The target was the flavin prenyltransferase UbiX.

Target sequence: MYISRVFLGITGASGVIYGVKVLELLKKAGVEVHLSISKTAERVMRLETDYDVEEVKSLADYVWDEHDMTAPPASGSYPIDAVAIVPCSTKTLAAIANGITLNLITRAAEVGLKERRRVVLVIRESPLSLVHIRNMELATMAGAIVMPAAPGFYTRPKTLEELVTTFAGRVLDALGVKHSFTPRWRQAQ

Starting nanobody, numbered sequentially along the chain like the target: QVQLQESGGGLVQAGGSLRLSCAASGSTSNINLTGWYRQAPGKQRELLASIYRRGRTIYADSVKDRFTISRDNAKNTVYLQINSLKPEDTAVYYCNSKSLERGHRNPTYWGQGTQVTVSS

Computed backbone of the complex, before any changes:
């Protein structure tokens, strides 16, 4: 396994359940997770889900305050293998696309890009403005993988959890983390 | 600084039951999550059940009908009741704990394991 240490940022957009599922699957895959949850994301988590924020934090190996710019993930010399921001708010996207360091989460993405690591940004916003689209283009040109939270239905999910899990498995694919948690298109045929 | 000691394993006939215990000592007030795992020879360690500080439980699908995790806070002990045992449940059973200590770490502590052997 080449991906053993991942920075996971959870920012303030609808769909924090995707971030929690990615965290769960990363841990199930044996990955060391460095987690940072923005204050806005904590608020969204309480509004959208029954998760206890402290229970979610306990799943990660390390938890960093979003404003702690002295944390190891802020440095390119610290060996984070990949970065995921799930969900990535439109504010966080804009900052990354334009090289603006707002907090540890945007810094970890910036470090990932400059060190040529995989950086996956999961966007949950609809409809999109032209500014959003241009920022997604800029982030892509900088080397990020922009991934709309648009799960496929080919697994014929019966529950919300199944649907979210299918998408989170695709996020792990984009990070380069090997797994078999979800069926692939036509693989089981 | 948490030490975990599993107990309650042994030899049991198929269809039988055991109650495994995970006794914690040291800085136990910081434990936020305790999990039970097993590892059969030549296989990867698998998560069976977890219990959070506030009592929420999570089970692997493979065992949710037969295994029950519980906690006795007075004894700092987490239990795994394992019922309707089958020969394929033969493994070393481990507990671990995740603590939220000072700073930013959630250190993980493992016990030494207890052997469960299920005879036909």

All structures and binding effects described here were predicted by computation, and none was measured in an experiment.

## Step 1: R54S and H104G

With R54S in the nanobody's CDR2 and H104G in its CDR3, predicted affinity rose sharply. The starting design had no reliable bound pose, but this one did. S54 hydrogen-bonded to target E55 through both its side chain and its backbone, while G104 made a backbone-to-backbone hydrogen bond with V63, on a target strand.

Serine offers a short hydrogen-bond donor to a carboxylate, and glycine may have let CDR3 lie close against the strand. Since the mutations came together, neither could take the credit alone. The pair became the reference, the design that new mutations were built on and compared with.

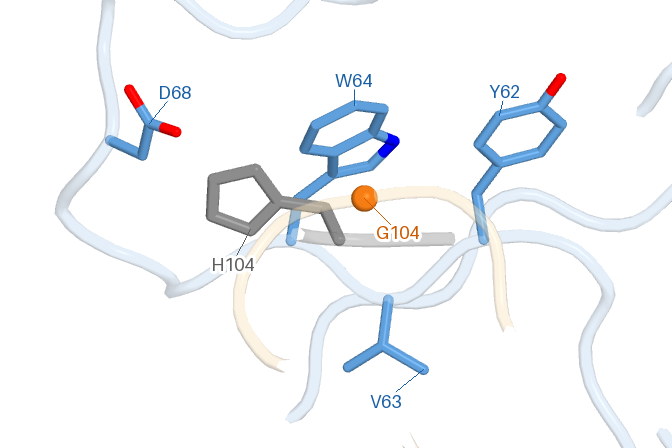
H104G beside target Y62, V63, W64 and D68, with the old side chain in gray, the new one in orange and target residues in blue. These views use one predicted model apiece and draw its polar contacts as dashes; some don't hold up in repeat predictions, and the text doesn't count them.

## Step 2: S99E

S99E, in CDR3, left predicted affinity about where it was. The serine had only grazed target S58, and the glutamate did the same. A longer, charged side chain apparently found neither a partner nor an obstacle there. The reference kept S99.

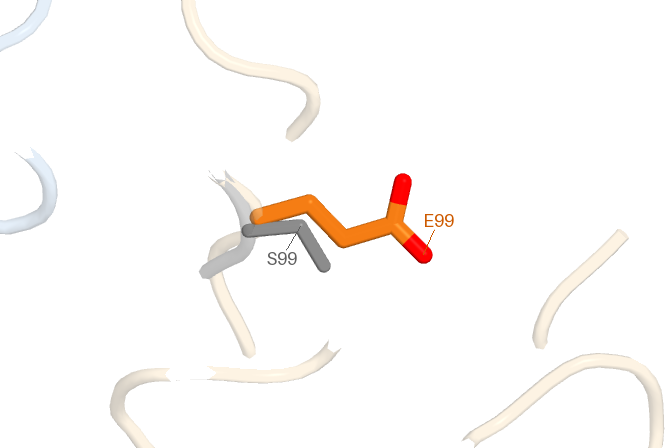
S99E, with no target residue near enough to be drawn.

## Step 3: Y52H and L100F

Combining Y52H in CDR2 with L100F in CDR3 was computed to be strongly unfavorable. Y52 had rested against target E55, and L100 against target E54, K57 and V63. Afterward, the nanobody could no longer be placed with confidence. Histidine offers less packing surface than tyrosine, and phenylalanine may have been too bulky for leucine's place, but the two effects could not be separated. Both mutations were dropped.

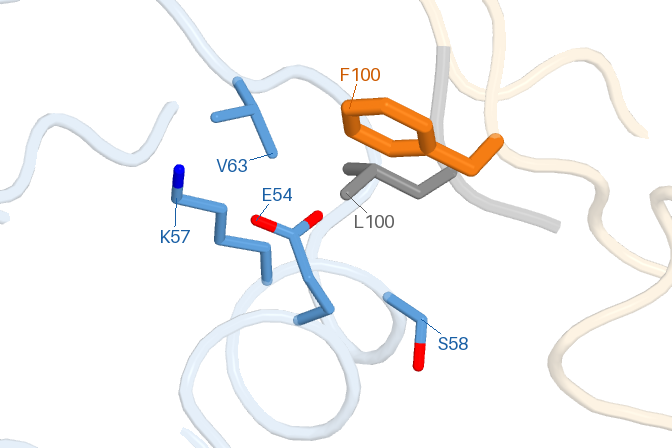
L100F near target E54, K57, S58 and V63.

## Step 4: Y52N

Y52N, tried alone in CDR2, came out far behind in the prediction. The tyrosine had packed on target E55, and the asparagine variant had no dependable pose. This reference seemed to rely on the ring's contact, with a small amide unable to make up for it in these surroundings. Y52 stayed.

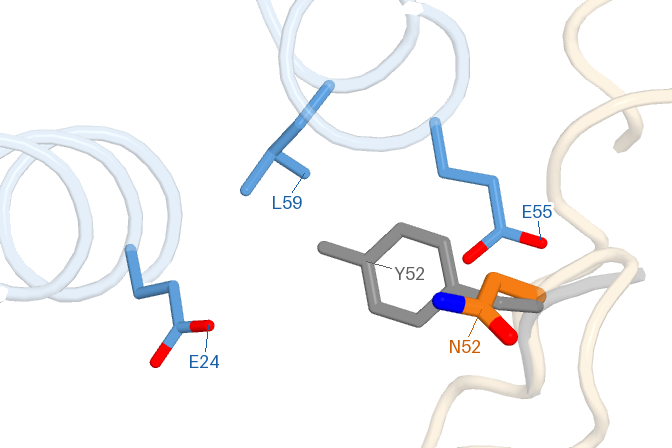
Y52N laid onto the earlier design's pose, with target E24, E55 and L59.

## Step 5: R105Y

Predicted affinity fell steeply with R105Y in CDR3. The arginine had both packed on target Y62 and hydrogen-bonded to it, whereas the tyrosine kept only the packing. Elsewhere, binder R56 lost its salt bridge with target E24 and binder L100 lost contact with target V63, although binder Y52 picked up target L59.

Arginine's flexible stem and polar tip may have suited Y62 better than a rigid ring, and the distant changes suggested that the whole nanobody had shifted. The reference was unchanged.

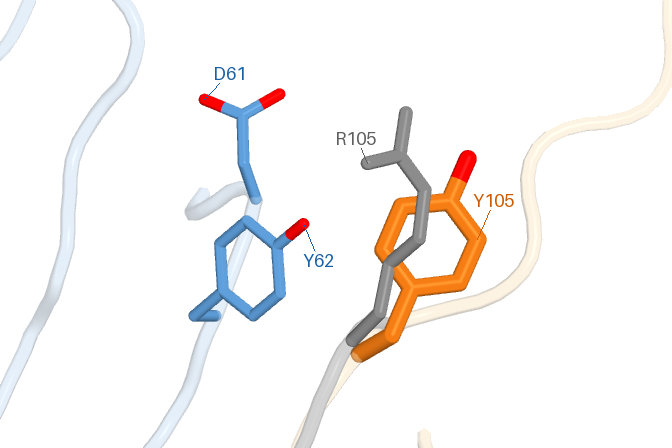
R105Y next to target D61 and Y62.

## Step 6: K98A

K98A, at the base of CDR3, was computed to be favorable. The lysine had sat close to target K27, putting two positive charges side by side. Alanine removed that pairing and only brushed target S58. With almost no new contact, the gain most likely came from relieving repulsion. A98 joined the reference.

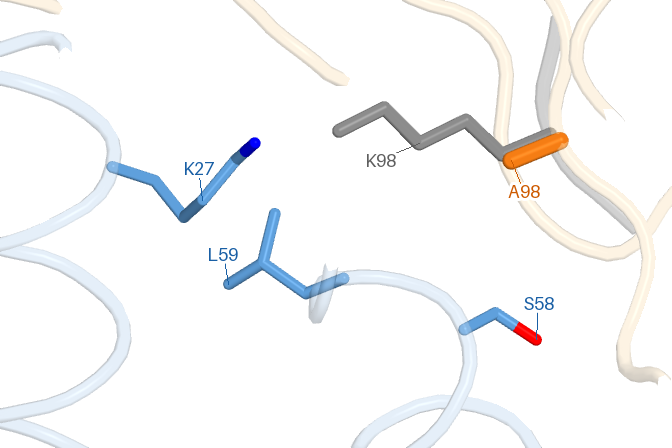
K98A with target K27, S58 and L59.

## Step 7: G103N

The CDR3 mutation G103N came out ahead in the prediction. Glycine had made only glancing contact with target V63 and W64. Asparagine packed on W64 and hydrogen-bonded to both the backbone of target D65 and to target D68.

An amide can donate hydrogen bonds to this acidic loop without adding negative charge. That apparently outweighed two losses: the hydrogen bond from binder N32 to target S58, and the packing of binder L100 on target V63. N103 was carried forward.

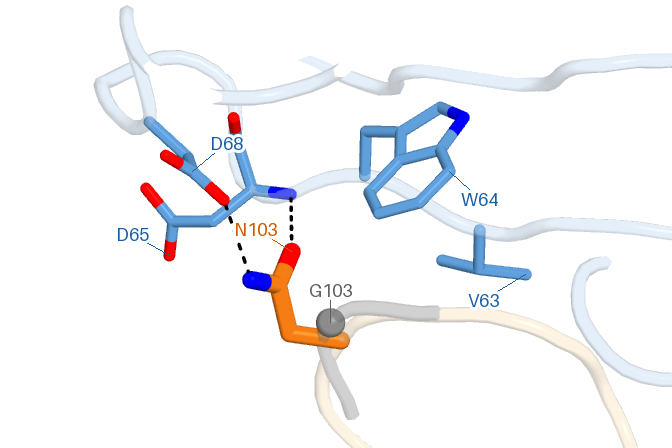
G103N among target V63, W64, D65 and D68.

## Step 8: L100V

Shortening a CDR3 side chain with L100V made no real difference to predicted affinity. Leucine had packed on target E54 and K57, while valine packed on K57 and S58. Three other binder residues gained contacts: L33 packed on target S58, Y52 packed on target L59, and framework Y37 hydrogen-bonded to target K27. The smaller side chain seemed to let the nanobody settle differently, but the extra contacts brought no net benefit. The reference kept L100.

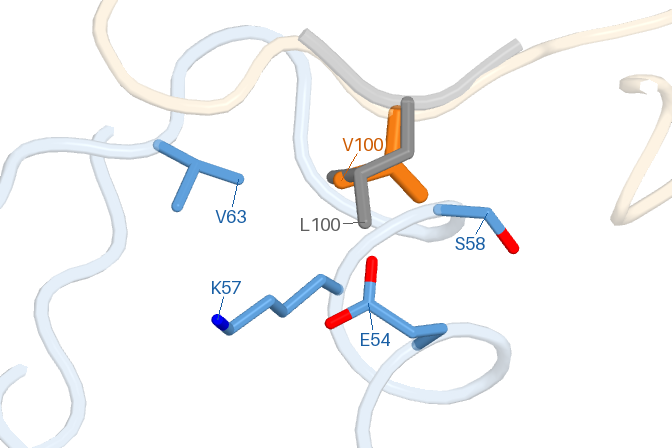
L100V facing target E54, K57, S58 and V63.

## Step 9: Y52K

Y52K in CDR2 caused a large fall in predicted affinity. Tyrosine's packing on target E55 gave way to a complex with no trustworthy pose. A lysine might seem a natural partner for a glutamate, but opposite charge was evidently not enough, perhaps because the long side chain could not present it in the right place. The mutation was discarded.

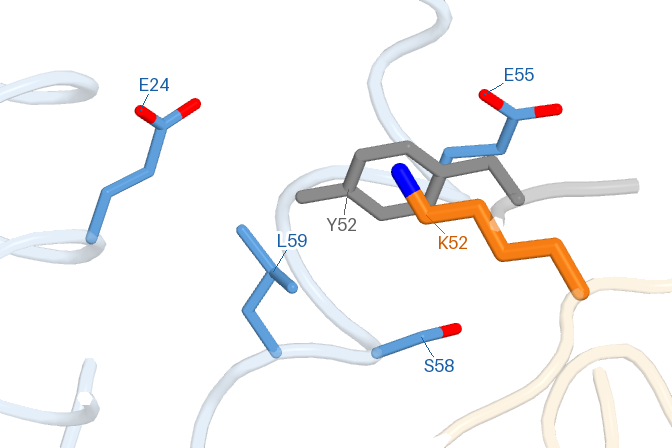
Y52K near target E24, E55, S58 and L59.

## Step 10: Y52H and R105E

The pairing of Y52H in CDR2 with R105E in CDR3 finished well behind the reference in the prediction. Y52 had packed on target E55 and R105 on target Y62, and without them the binding mode became uncertain. R105E also put a negative charge near target D61, which could have been repulsive. Either mutation might have been responsible, and neither was kept.

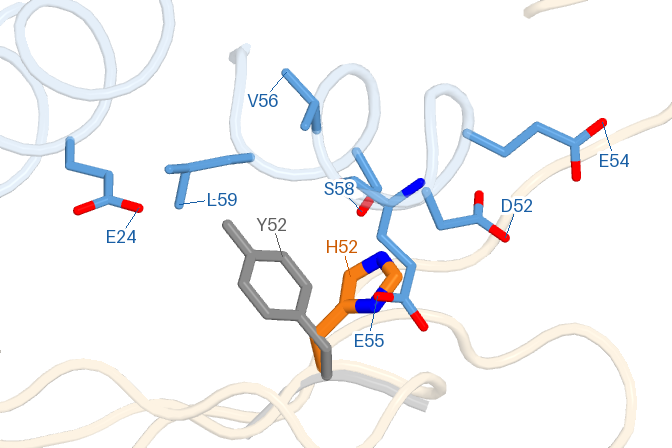
Y52H laid onto the earlier design's pose, with target E24, D52, E54, E55, V56, S58 and L59.

## Step 11: Y52K and N106I

Y52K in CDR2 together with N106I in CDR3 was computed to be highly unfavorable. Besides Y52's packing on target E55, the reference had N106 hydrogen-bonding to the backbone of target K57 and A60, and pairing backbone to backbone with target D61. The variant had no convincing pose.

Isoleucine cannot make side-chain hydrogen bonds, so it looked a poor substitute. However, Y52K alone had already produced a large drop, leaving the cost of N106I unknown. The reference stood.

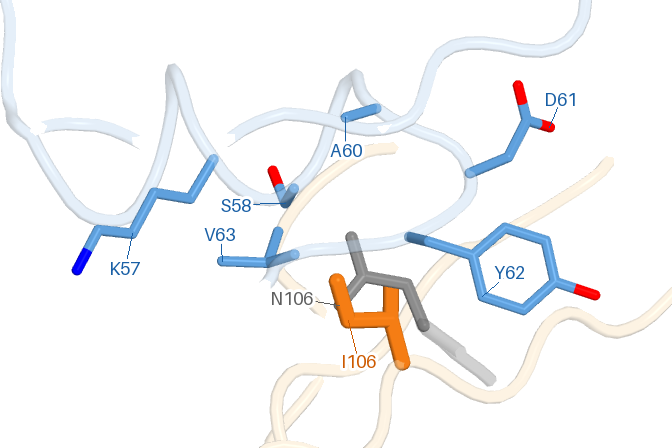
N106I laid onto the earlier design's pose, with target K57, S58, A60, D61, Y62 and V63.

## Step 12: E101V

Predicted affinity held steady with E101V in CDR3. The glutamate had just skimmed target V63, and the valine made no consistent contact. Trading a charge for a hydrophobic group probably mattered little because the position lay at the fringe of the interface. E101 was retained.

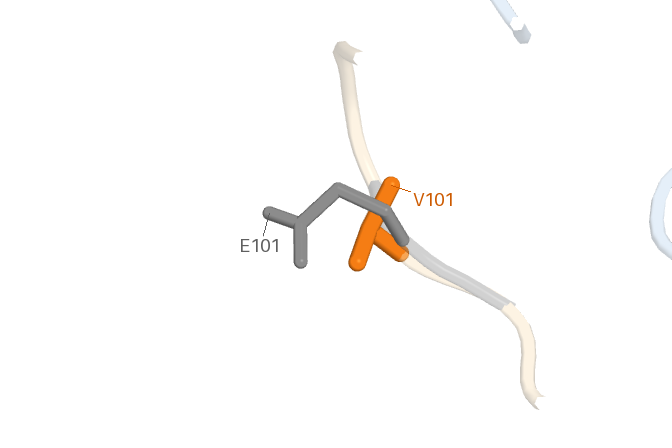
E101V, with no target residue close enough to show.

## Step 13: S99E

S99E in CDR3, now tried on the reference carrying A98 and N103, was again computed to be neutral. Neither serine nor glutamate held a lasting contact with the target, consistent with a side chain that took little part in the interface. S99 remained.

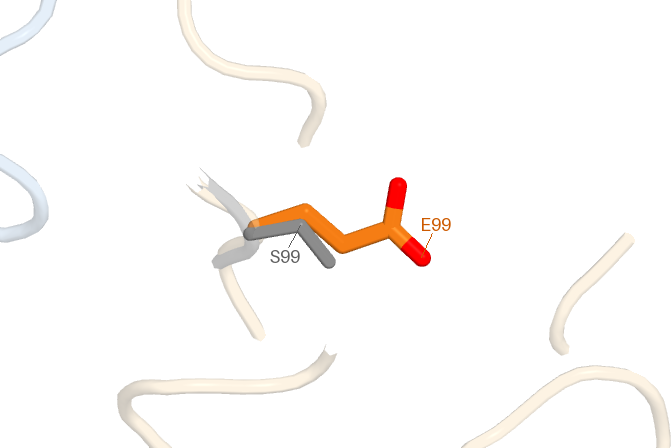
S99E, without any target residue in drawing range.

## Step 14: Y52N and L100V

When Y52N in CDR2 was combined with L100V in CDR3, predicted affinity rose. N52 packed on target E55, as tyrosine had, and added a hydrogen bond to it. V100 kept leucine's contacts with target E54 and K57 and also touched S58. Binder L33 gained packing on target S58, while framework Y37 hydrogen-bonded to target K27 and framework L47 packed on it. Binder N103 lost its packing on target W64.

Y52N had been very costly in step 4, and L100V neutral in step 8, which had already shown the L33 and Y37 contacts. Asparagine therefore seemed to help only in the right setting. Valine may have let it reach E55, but A98 and N103 had also arrived since step 4 and could have contributed. Both mutations entered the reference.

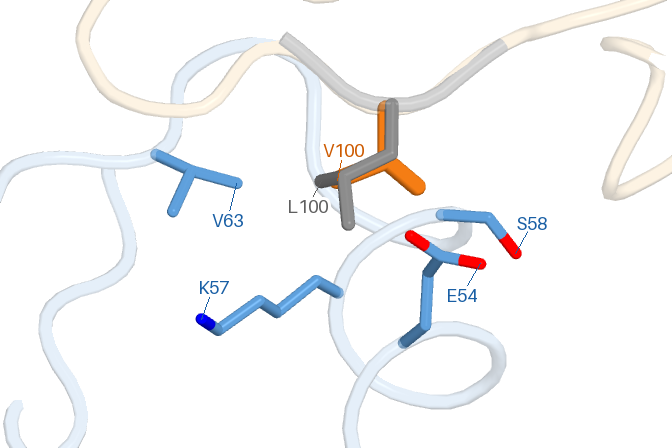
L100V alongside target E54, K57, S58 and V63.

## Step 15: R56K

R56K in CDR2 sent predicted affinity far down. The arginine had packed on target Y51, and the lysine variant lacked a well-defined pose. Both residues are positive, so charge alone could not explain the result. Arginine's flat guanidinium group can lie against an aromatic ring, a fit that lysine may not have reproduced. R56 was kept.

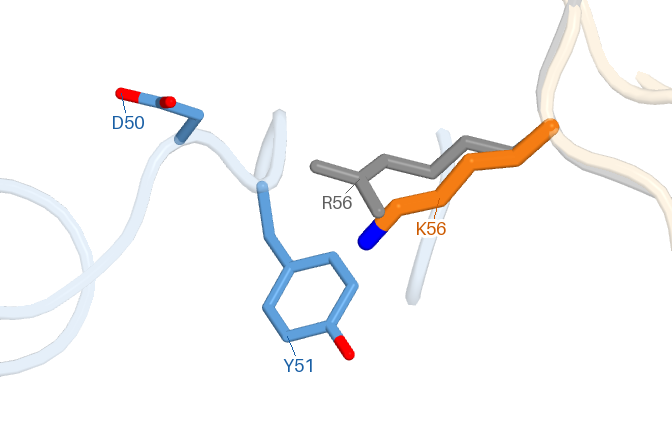
R56K laid onto the earlier design's pose, with target D50 and Y51.

## Step 16: N52Y and N103G

Reverting two positions, with N52Y in CDR2 and N103G in CDR3, came out behind in the prediction. Y52 packed on target E55 and L59 but lacked asparagine's hydrogen bond to E55. G103 made a backbone hydrogen bond with target V63, but gave up the bonds to target D65 and D68 and the packing on D68. The lost polar contacts plausibly explained the fall, though it could not be divided between the mutations. Both asparagines stayed.

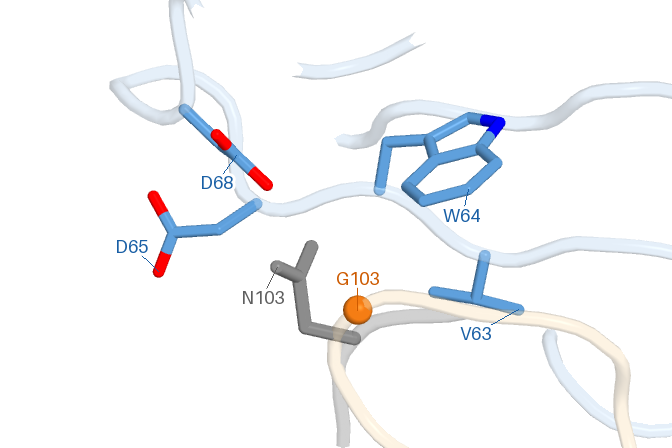
N103G with target V63, W64, D65 and D68.

## The resulting design

The best design was the reference from step 14, carrying Y52N, R54S, K98A, L100V, G103N and H104G. It had a confidently modelled interface and came out far ahead of the start in the prediction.

Final sequence: QVQLQESGGGLVQAGGSLRLSCAASGSTSNINLTGWYRQAPGKQRELLASINRSGRTIYADSVKDRFTISRDNAKNTVYLQINSLKPEDTAVYYCNSASVERNGRNPTYWGQGTQVTVSS

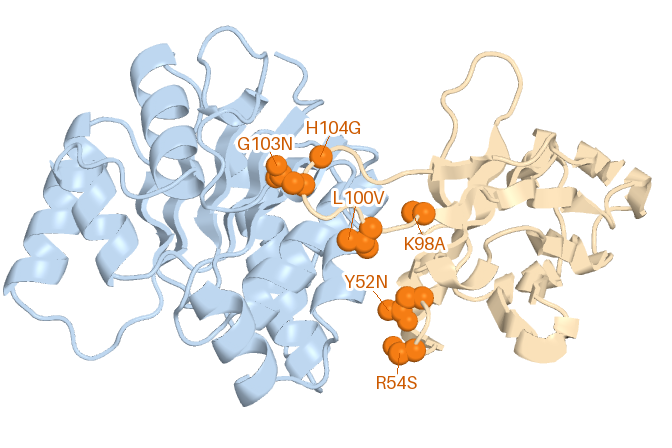
The whole final complex, with the target in pale blue, the binder in pale orange and the side chains that differ from the start as orange spheres.

## What the target wanted

Along the target's K57 to D68 stretch, the predictions favored hydrogen bonds from CDR3, many of them to backbone. Binder N103 reached target D65 and D68, G104 paired with target V63, R105 engaged target Y62, and N106 bonded to target K57, A60 and D61. The individual worth of G104 and N106 was never isolated.

At target E55, they favored small, neutral hydrogen-bonding side chains, binder S54 and N52. The asparagine succeeded only in a design that also had A98, V100 and N103, and tyrosine was otherwise the safer choice. A modest aliphatic residue suited binder position 100, and arginine suited position 56, against target Y51. Binder N32 and L33 covered target S58, while binder Y37, L47, I58, Y59 and D61 met the helix bearing target E24, K27 and K28, though none of these was varied.

The predictions disfavored a positive charge at binder position 98 near target K27, lysine at 52, and the tested replacements for arginine at 56 and 105, even the conservative R56K. The mutations tried at binder positions 99 and 101, which hardly reached the target, offered no predicted gain.